An arginine on a helix of the target, a DNA binding protein, stood out at this site, with a histidine one turn before it and a glutamine and an aspartate one turn after. Beyond them lay loops rich in glycine and arginine. The binder was an antibody Fv, and residues are numbered sequentially along each chain. All structures and effects on binding described here came from computational prediction, not from experiments.

Target sequence: MSDVTTTLEELGAEVDELQQRSDDLRDRRKHAAARAYQDGVERKEICAALRITEPTLSKWLKEQGVRLGGRGN

Starting design: VH: QVQLVQSGAEVKKPGSSVKVSCKASGGNFRYDDFSWVRQAPGQGLEWMGGIDPFLDTTNYAQKFQGRVTITADESTSTAYMELSSLRSEDTAVYYCARDLLGEKNPGMTVWGQGTTVTVSS VL: QSVLTQPPSVSEAPRQRVTISCSGSSSNIGARFVNWYQQLPGKAPKLLIYYNSERPSGVSDRFSGSKSGTSASLAISGLQSEDEADYYCAAADSSLNAWVFGGGTQLTVL

The two are predicted to dock like this:
């Protein structure tokens, strides 16, 4: 039976890796949302594609500094 | 301030390739889209393709699929467009354009000065 | 053949108003924002209108844009000789997964 301390360290590293991948994915979704909005993609379409809510989209667009047009504020 | 400076004019023979560079200054290179747009003499603007360095994605107009390669080098803040199998009808001014994310004026806001490519035998 | 259709040329007298049309489809103008670009002779294009109707900082309020259905329009009032240029509409197209331009409109101020 392998040393349990090594197993604990390996599982901890997996947690860190998954968190990093999750953070990277969130950043890519934020960037893609901002780009799509600036191209004129409807807010509902962006939300459905990225599996996010309207309030989340609004927060992300603000964080990305995106100028909101008259239609989706 | 955001600026794009392109490589100099090129004269090429049919069947060869050309690679045009577009050096970006200002802004955040990896978060902006870079497009390549060409204009044949006396003709209109034609979108060729673009790259999003952050997402590492490219899109090409169907007309150029298979002949155009667009790349970006973040370390030098430079975008490139390579067009292969050149023909005389590829004679044009080639522009790079930068679509700034999170700027007041989205949508191909900054344009390079243009690079003239002449294809003749 | 451009995906977006513009008249090849328009002309009008100084101080008058002109409109430039841009006709597209449900996959581009009908679904995406329209941009307009001004290209002065021998120069690179310059962003004139974005988000269908918004003006960048430094663009005169004599320029206005609008969109209805699958068509867009650029209006220029108080025409001046320095407005003589080529004008292009553009939009992303969801079916082509590409940006598309109109064929361009040459404005002459007579």
């Amino acid at each position: 039976m392998s040393d349990v301390t090594t197993t604990l360290e390996e599982l901890g590293a997996e947690v860190d890796e998954l968190q990093q991948r999750s953070d990277d994915l969130r950043d890519r979704r934020k960037h893609a949302a901002a780009r799509a909005y600036q191209d004129g993609v409807e807010r509902k379409e962006i939300c459905a594609a990225l599996r996010i809510t309207e309030p989340t989209l609004s927060k992300w667009l603000k964080e990305q500094g995106v100028r909101l047009g008259g239609r989706g504020n | 301030q955001v600026q794009l400076v392109q490589s100099g004019a090129e004269v090429k023979k049919p069947g060869s390739s050309v690679k045009v560079s577009c050096k970006a200054s200002g802004g955040n290179f990896r978060y902006d889209d870079f497009s390549w747009v060409r204009q044949a003499p006396g003709q209109g603007l034609e979108w060729m393709g673009g790259i999003d360095p952050f997402l590492d994605t490219t899109n090409y107009a169907q007309k150029f699929q298979g002949r155009v390669t667009i790349t970006a080098d973040e370390s030098t803040s430079t975008a490139y467009m390579e067009l292969s199998s050149l023909r005389s009808e590829d004679t044009a001014v080639y522009y790079c354009a930068r679509d700034l994310l999170g700027e007041k004026n989205p949508g191909m806001t900054v344009w390079g000065q243009g690079t003239t490519v002449t294809v003749s035998s | 053949q451009s995906v977006l259709t513009q008249p090849p040329s328009v002309s009008e007298a100084p101080r008058q108003r002109v409109t430039i049309s841009c006709s597209g489809s449900s996959s581009n103008i009908g679904a995406r924002f329209v941009n307009w670009y001004q290209q002065l002779p021998g120069k690179a294009p310059k962003l004139l209108i974005y988000y269908n109707s918004e003006r960048p900082s430094g663009v005169s309020d004599r320029f206005s844009g609008s969109k209805s259905g699958t068509s867009a329009s650029l209006a220029i009032s108080g025409l001046q000789s320095e407005d003589e240029a080529d004008y292009y509409c553009a939009a992303a197209d969801s079916s082509l997964n590409a940006w598309v331009f109109g064929g361009g409109t040459q404005l002459t101020v007579l």

In the starting model, VH lay along the helix, with Asp33 and Asp99 forming salt bridges to the target's Arg35. VL covered the helix end and the loops, reaching Arg67. Binder residues are marked VH or VL below, and their contact partners all belong to the target. This design was the first baseline.

Trial 1 combined VH L55H + D99S with VL E54D, and predicted affinity fell. VH Leu55 had packed against Arg28, His31 and Ala32, while VH Asp99 and VL Glu54 had paired with Arg35 and Arg67. The variant could not be placed with confidence, so its new contacts were unknown. A polar ring may have suited the leucine's patch poorly, but the changes could not be separated.

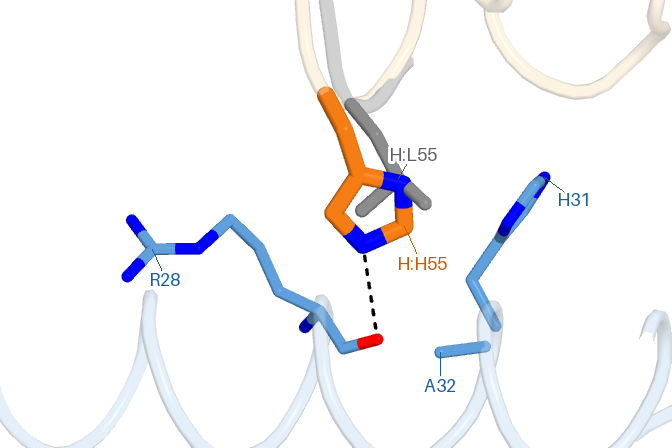
VH L55H beside Arg28, His31 and Ala32, with the old side chain gray, the new one orange and the target's residues blue. Only one of the repeated predictions is pictured each time, with dashes for its possible hydrogen bonds; a bond that most other predictions lack is treated as absent in the text.

Trial 2, VH G102N + K104D with VL R32Y, came out far behind in the prediction. VH Gly102 had made a backbone hydrogen bond to Gln38, VH Lys104 had grazed Arg67, and VL Arg32 had rested on Asp39 and Val41. No reliable pose emerged. One possible cost was the loss of positive charge beside Asp39.

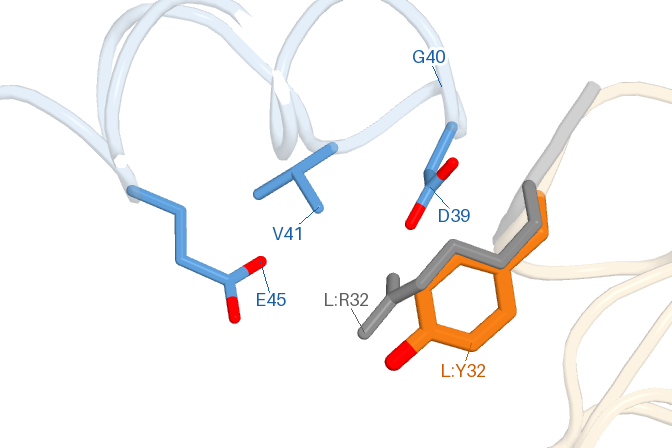
VL R32Y with the target's Asp39, Gly40, Val41 and Glu45.

With VH L55K + D99E in trial 3, predicted affinity fell sharply. Glutamate kept the charge that had paired with Arg35 but lengthened its reach, and lysine put a positive charge where leucine had lain against Arg28. Repulsion there was plausible, though the model gave no dependable arrangement to confirm it.

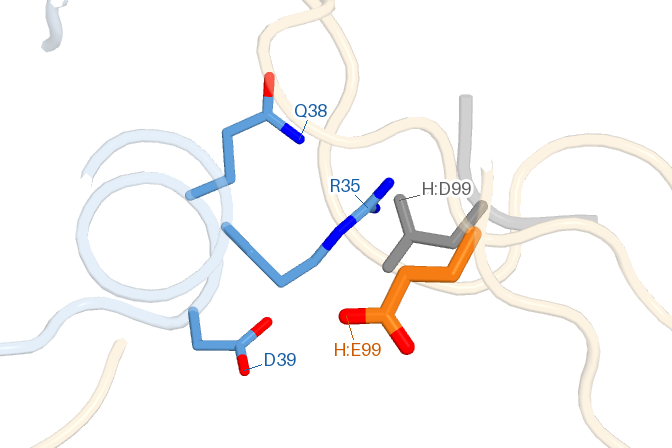
VH D99E with the target's Arg35, Gln38 and Asp39.

Trial 4 made VH L100I + L101Q + P106T, and predicted affinity dropped steeply. VH Leu101 had covered His31, Ala34 and Arg35, while the VH Leu100 backbone and VH Pro106 had met Gln38. The new complex was too uncertain to read. Losing a nonpolar contact and the proline's rigidity together may have unsettled CDR-H3.

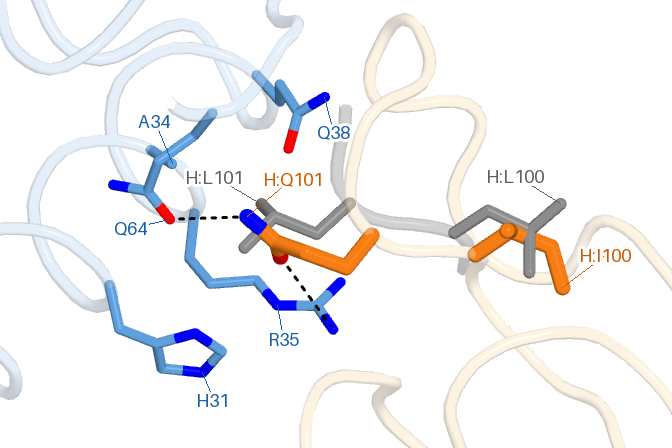
VH L101Q + L100I with His31, Ala34, Arg35, Gln38 and Gln64.

In trial 5, VH L55F with VL F33D finished far behind in the prediction. VL Phe33 had spread over Gln38, Asp39, Gly40 and Arg71, its backbone hydrogen bonded to that of Asp39. Aspartate removed the ring and presumably set like charges side by side, while VH position 55 had to accommodate more bulk. No convincing pose was found.

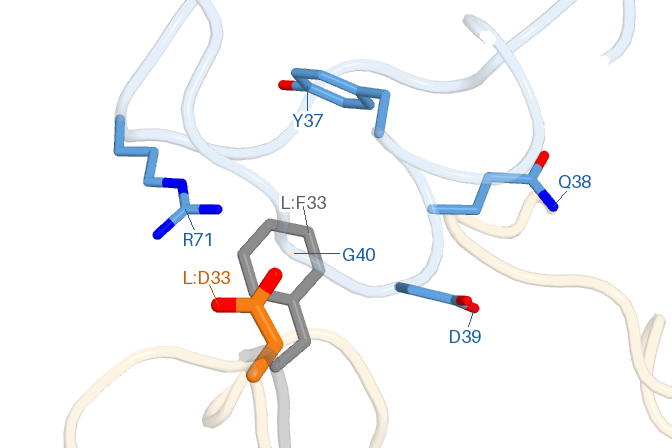
VL F33D with Tyr37, Gln38, Asp39, Gly40 and Arg71.

Trial 6 introduced VH N105Y with VL E54D + A92T, and predicted affinity rose. VH Tyr105 packed against Arg67 and VL Thr92 against Asp39, where neither predecessor had held a steady contact. The shorter VL Asp54 gave up the Arg67 salt bridge and only brushed Gly70, and the backbone bonds from VH Leu100 and Gly102 to Gln38 disappeared. The new packing apparently outweighed those losses, aromatic rings being good partners for arginine. This became the baseline, showing that VL E54D, also present in trial 1, could be tolerated.

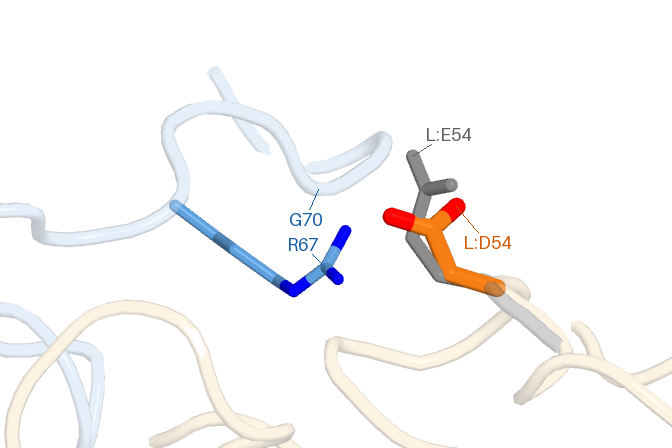
VL E54D with the target's Arg67 and Gly70.

Predicted affinity fell a long way in trial 7, which paired VH E103I with VL D54T. VH Glu103 had only skimmed Gly65 and Arg67, and VL Asp54 had skimmed Gly70. Such light contacts did not explain the result, and the variant lacked a trustworthy pose. Removing negative charge near an arginine-rich loop may have mattered.

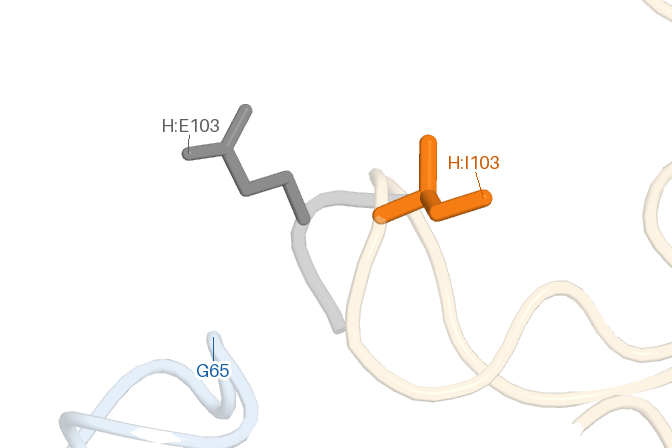
VH E103I beside the target's Gly65.

Trial 8, VH D33E + F54Y + L101W, also ended far behind in the prediction. Each change enlarged a residue facing the helix: VH Asp33 at Arg35, VH Phe54 on Asp27, Arg28 and His31, and VH Leu101 on His31, Ala34 and Arg35. The binder no longer settled into a clear position, perhaps because this face had little spare room.

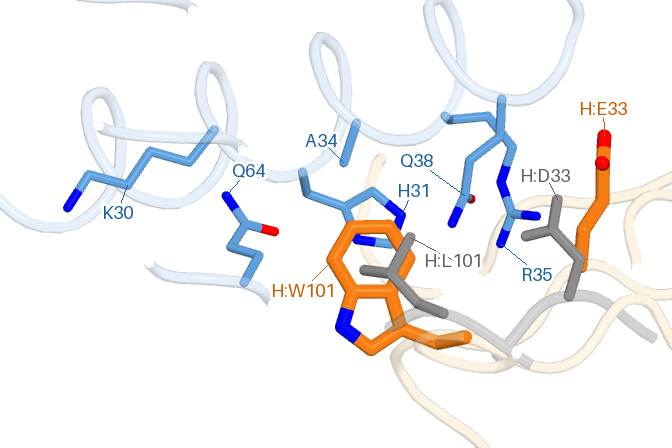
VH L101W + D33E with Lys30, His31, Ala34, Arg35, Gln38 and Gln64.

For trial 9, VH L101W + G102W with VL R32L, predicted affinity was much lower. Adjacent tryptophans replaced the leucine on the helix and a glycine lying lightly against Gln38, Gln64, Gly65 and Val66. Meanwhile, VL position 32 lost its charge beside Asp39. Crowding in CDR-H3 was a reasonable guess, with no reliable structure to check it against.

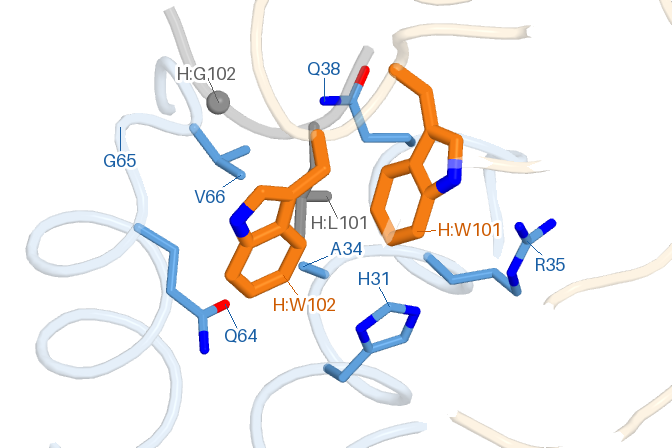
VH L101W + G102W with His31, Ala34, Arg35, Gln38, Gln64, Gly65 and Val66.

VH F54Q with VL A31T + F33H made up trial 10, and predicted affinity declined heavily. VH Phe54 had packed on the helix around His31, and VL Phe33 on Gln38, Asp39, Gly40 and Gly70, whereas VL Ala31 had scarcely reached Gly40 and Val41. The pose became uncertain. Making both phenylalanines more polar probably weakened packing on both sides of the interface.

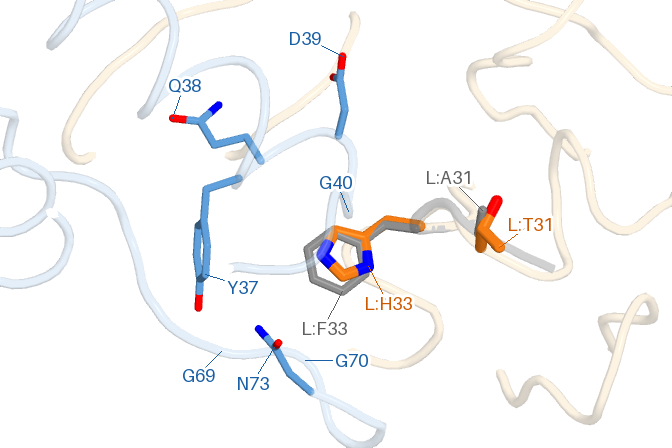
VL F33H + A31T with Tyr37, Gln38, Asp39, Gly40, Gly69, Gly70 and Asn73.

Trial 11 tested VH D52E + L100G, which landed well behind in the prediction. VH Asp52 had packed against His31 and hydrogen bonded to it, while VH Leu100 had made only glancing contact with Arg35 and Gln38. New contacts could not be assigned. The longer acid may have overshot His31, or glycine may have loosened the loop.

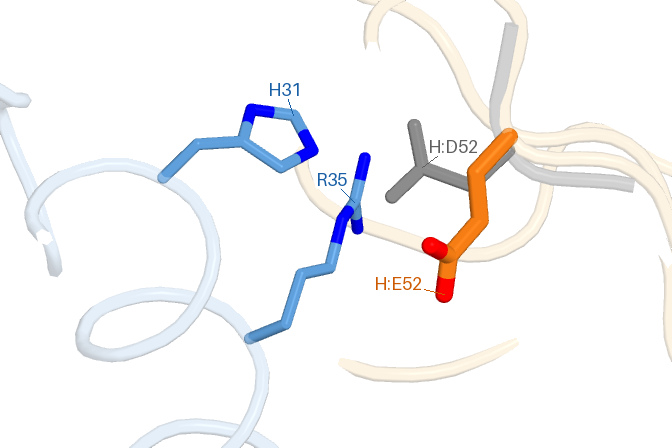
VH D52E with the target's His31 and Arg35.

Predicted affinity fell markedly with VH D52Q + L55S in trial 12. Both positions had touched His31, and the leucine had also lain on Arg28. Again the model offered no firm placement. VH position 55 had now been tried as histidine, lysine, phenylalanine and serine, suggesting a preference for a medium aliphatic side chain, although other changes had always come along.

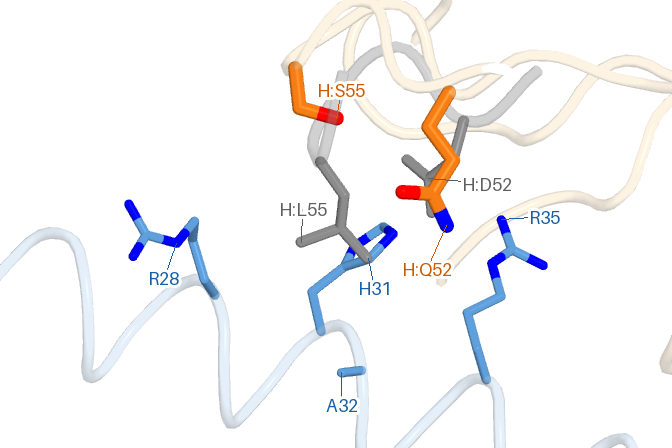
VH D52Q + L55S with Arg28, His31, Ala32 and Arg35.

In trial 13, VH D33S + K104S came out ahead in the prediction. VH Ser33 retained only a light touch on Arg35, but VH Asp52 took up a salt bridge to that arginine, so it had in effect switched partners. VH Ser104 grazed Arg67 as the lysine had, and shedding positive charge there may have helped. Both changes passed into the baseline.

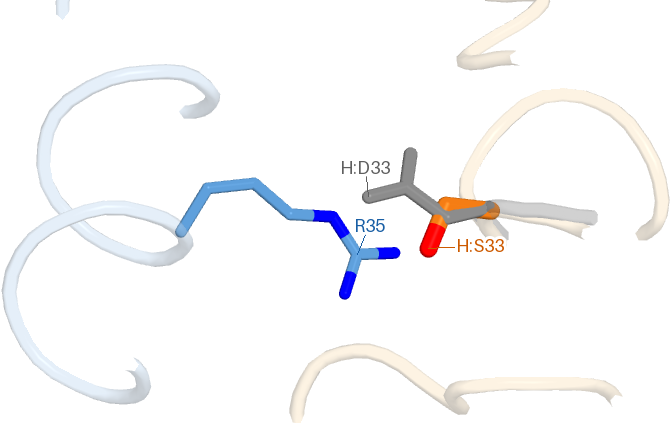
VH D33S beside the target's Arg35.

Trial 14 applied VH D99S + Y105K, and predicted affinity fell sharply. VH Ser99 kept the backbone bond to Arg35 but traded the salt bridge for a hydrogen bond. VH Lys105 made a backbone bond to Gln38 in place of the tyrosine's packing on Arg67. Elsewhere, the VH Asp52 salt bridge was lost, as was packing of VH Pro106 on Gln38 and VL Arg32 on Asp39. Renewed backbone bonds from VH Leu100 and Gly102 to Gln38, and VL Phe33 packing on Arg71, evidently did not compensate.

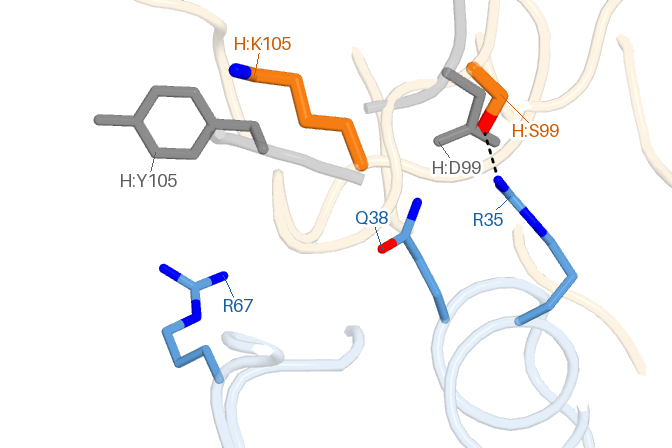
VH D99S + Y105K with Arg35, Gln38 and Arg67.

With VH D99Q + G102Q, trial 15 moved ahead in the prediction. VH Gln99 surrendered both the salt bridge and the backbone bond to Arg35, keeping only slight contact. VH Gln102 packed against Gln64, which glycine had merely brushed, and the VH Leu101 backbone gained a hydrogen bond to Gln38. The pair became the baseline. An acid at VH position 99 was therefore dispensable here, which hinted that losing the tyrosine had been the greater cost in trial 14.

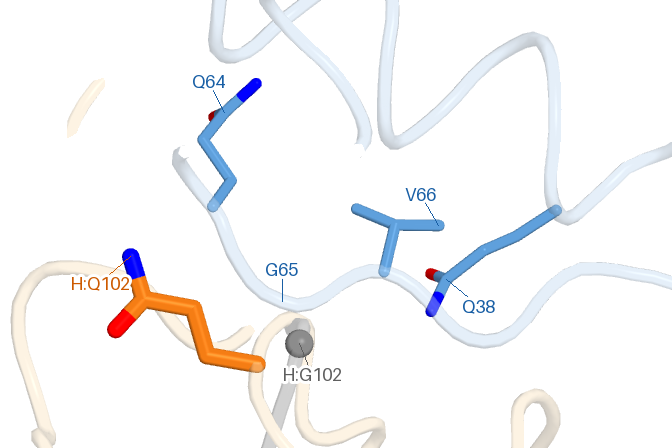
VH G102Q with Gln38, Gln64, Gly65 and Val66.

Trial 16, VH D52S with VL T92D, fell far behind in the prediction. VH Asp52 had been holding both His31 and Arg35, and VL Thr92 had packed on Asp39. Serine removed the remaining acid paired with Arg35, and the new aspartate would have faced a like charge. Either could have accounted for the absence of a credible pose.

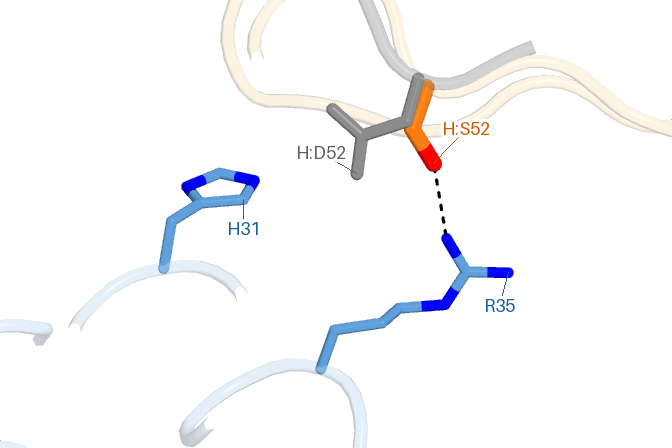
VH D52S with the target's His31 and Arg35.

The best design was thus that of trial 15, carrying VH D33S + D99Q + G102Q + K104S + N105Y and VL E54D + A92T. Its predicted affinity was far above the starting design's, though the modelled interface was only moderately certain.

Final design: VH: QVQLVQSGAEVKKPGSSVKVSCKASGGNFRYDSFSWVRQAPGQGLEWMGGIDPFLDTTNYAQKFQGRVTITADESTSTAYMELSSLRSEDTAVYYCARQLLQESYPGMTVWGQGTTVTVSS VL: QSVLTQPPSVSEAPRQRVTISCSGSSSNIGARFVNWYQQLPGKAPKLLIYYNSDRPSGVSDRFSGSKSGTSASLAISGLQSEDEADYYCAATDSSLNAWVFGGGTQLTVL

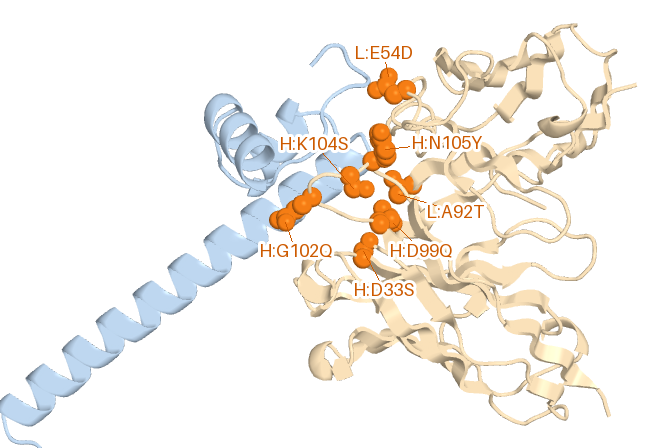
The whole final complex, with the target pale blue, the binder pale orange and side chains differing from the start as orange spheres.

Since changes always came in groups, the preferences remained inferences. Along the helix, the predictions favored a short acid at VH position 52, serving His31 and Arg35, with nonpolar packing from VH Phe54, Leu55 and Leu101. With that acid present, neutral residues sufficed at VH positions 33 and 99. At the helix end, they favored VL Phe33 over Gln38 to Gly40, VH Pro106 on Gln38, and VL Arg32 and a neutral VL Thr92 beside Asp39. Farther along, they favored VH Gln102 against Gln64, VH Glu103 at Gly65, and tyrosines around Arg67, namely VH Tyr105 and the untested VL Tyr50 and Tyr51. They argued against enlarging the nonpolar residues on the helix or making them polar, adding acid near Asp39, and placing lysine near Arg28 or Arg67.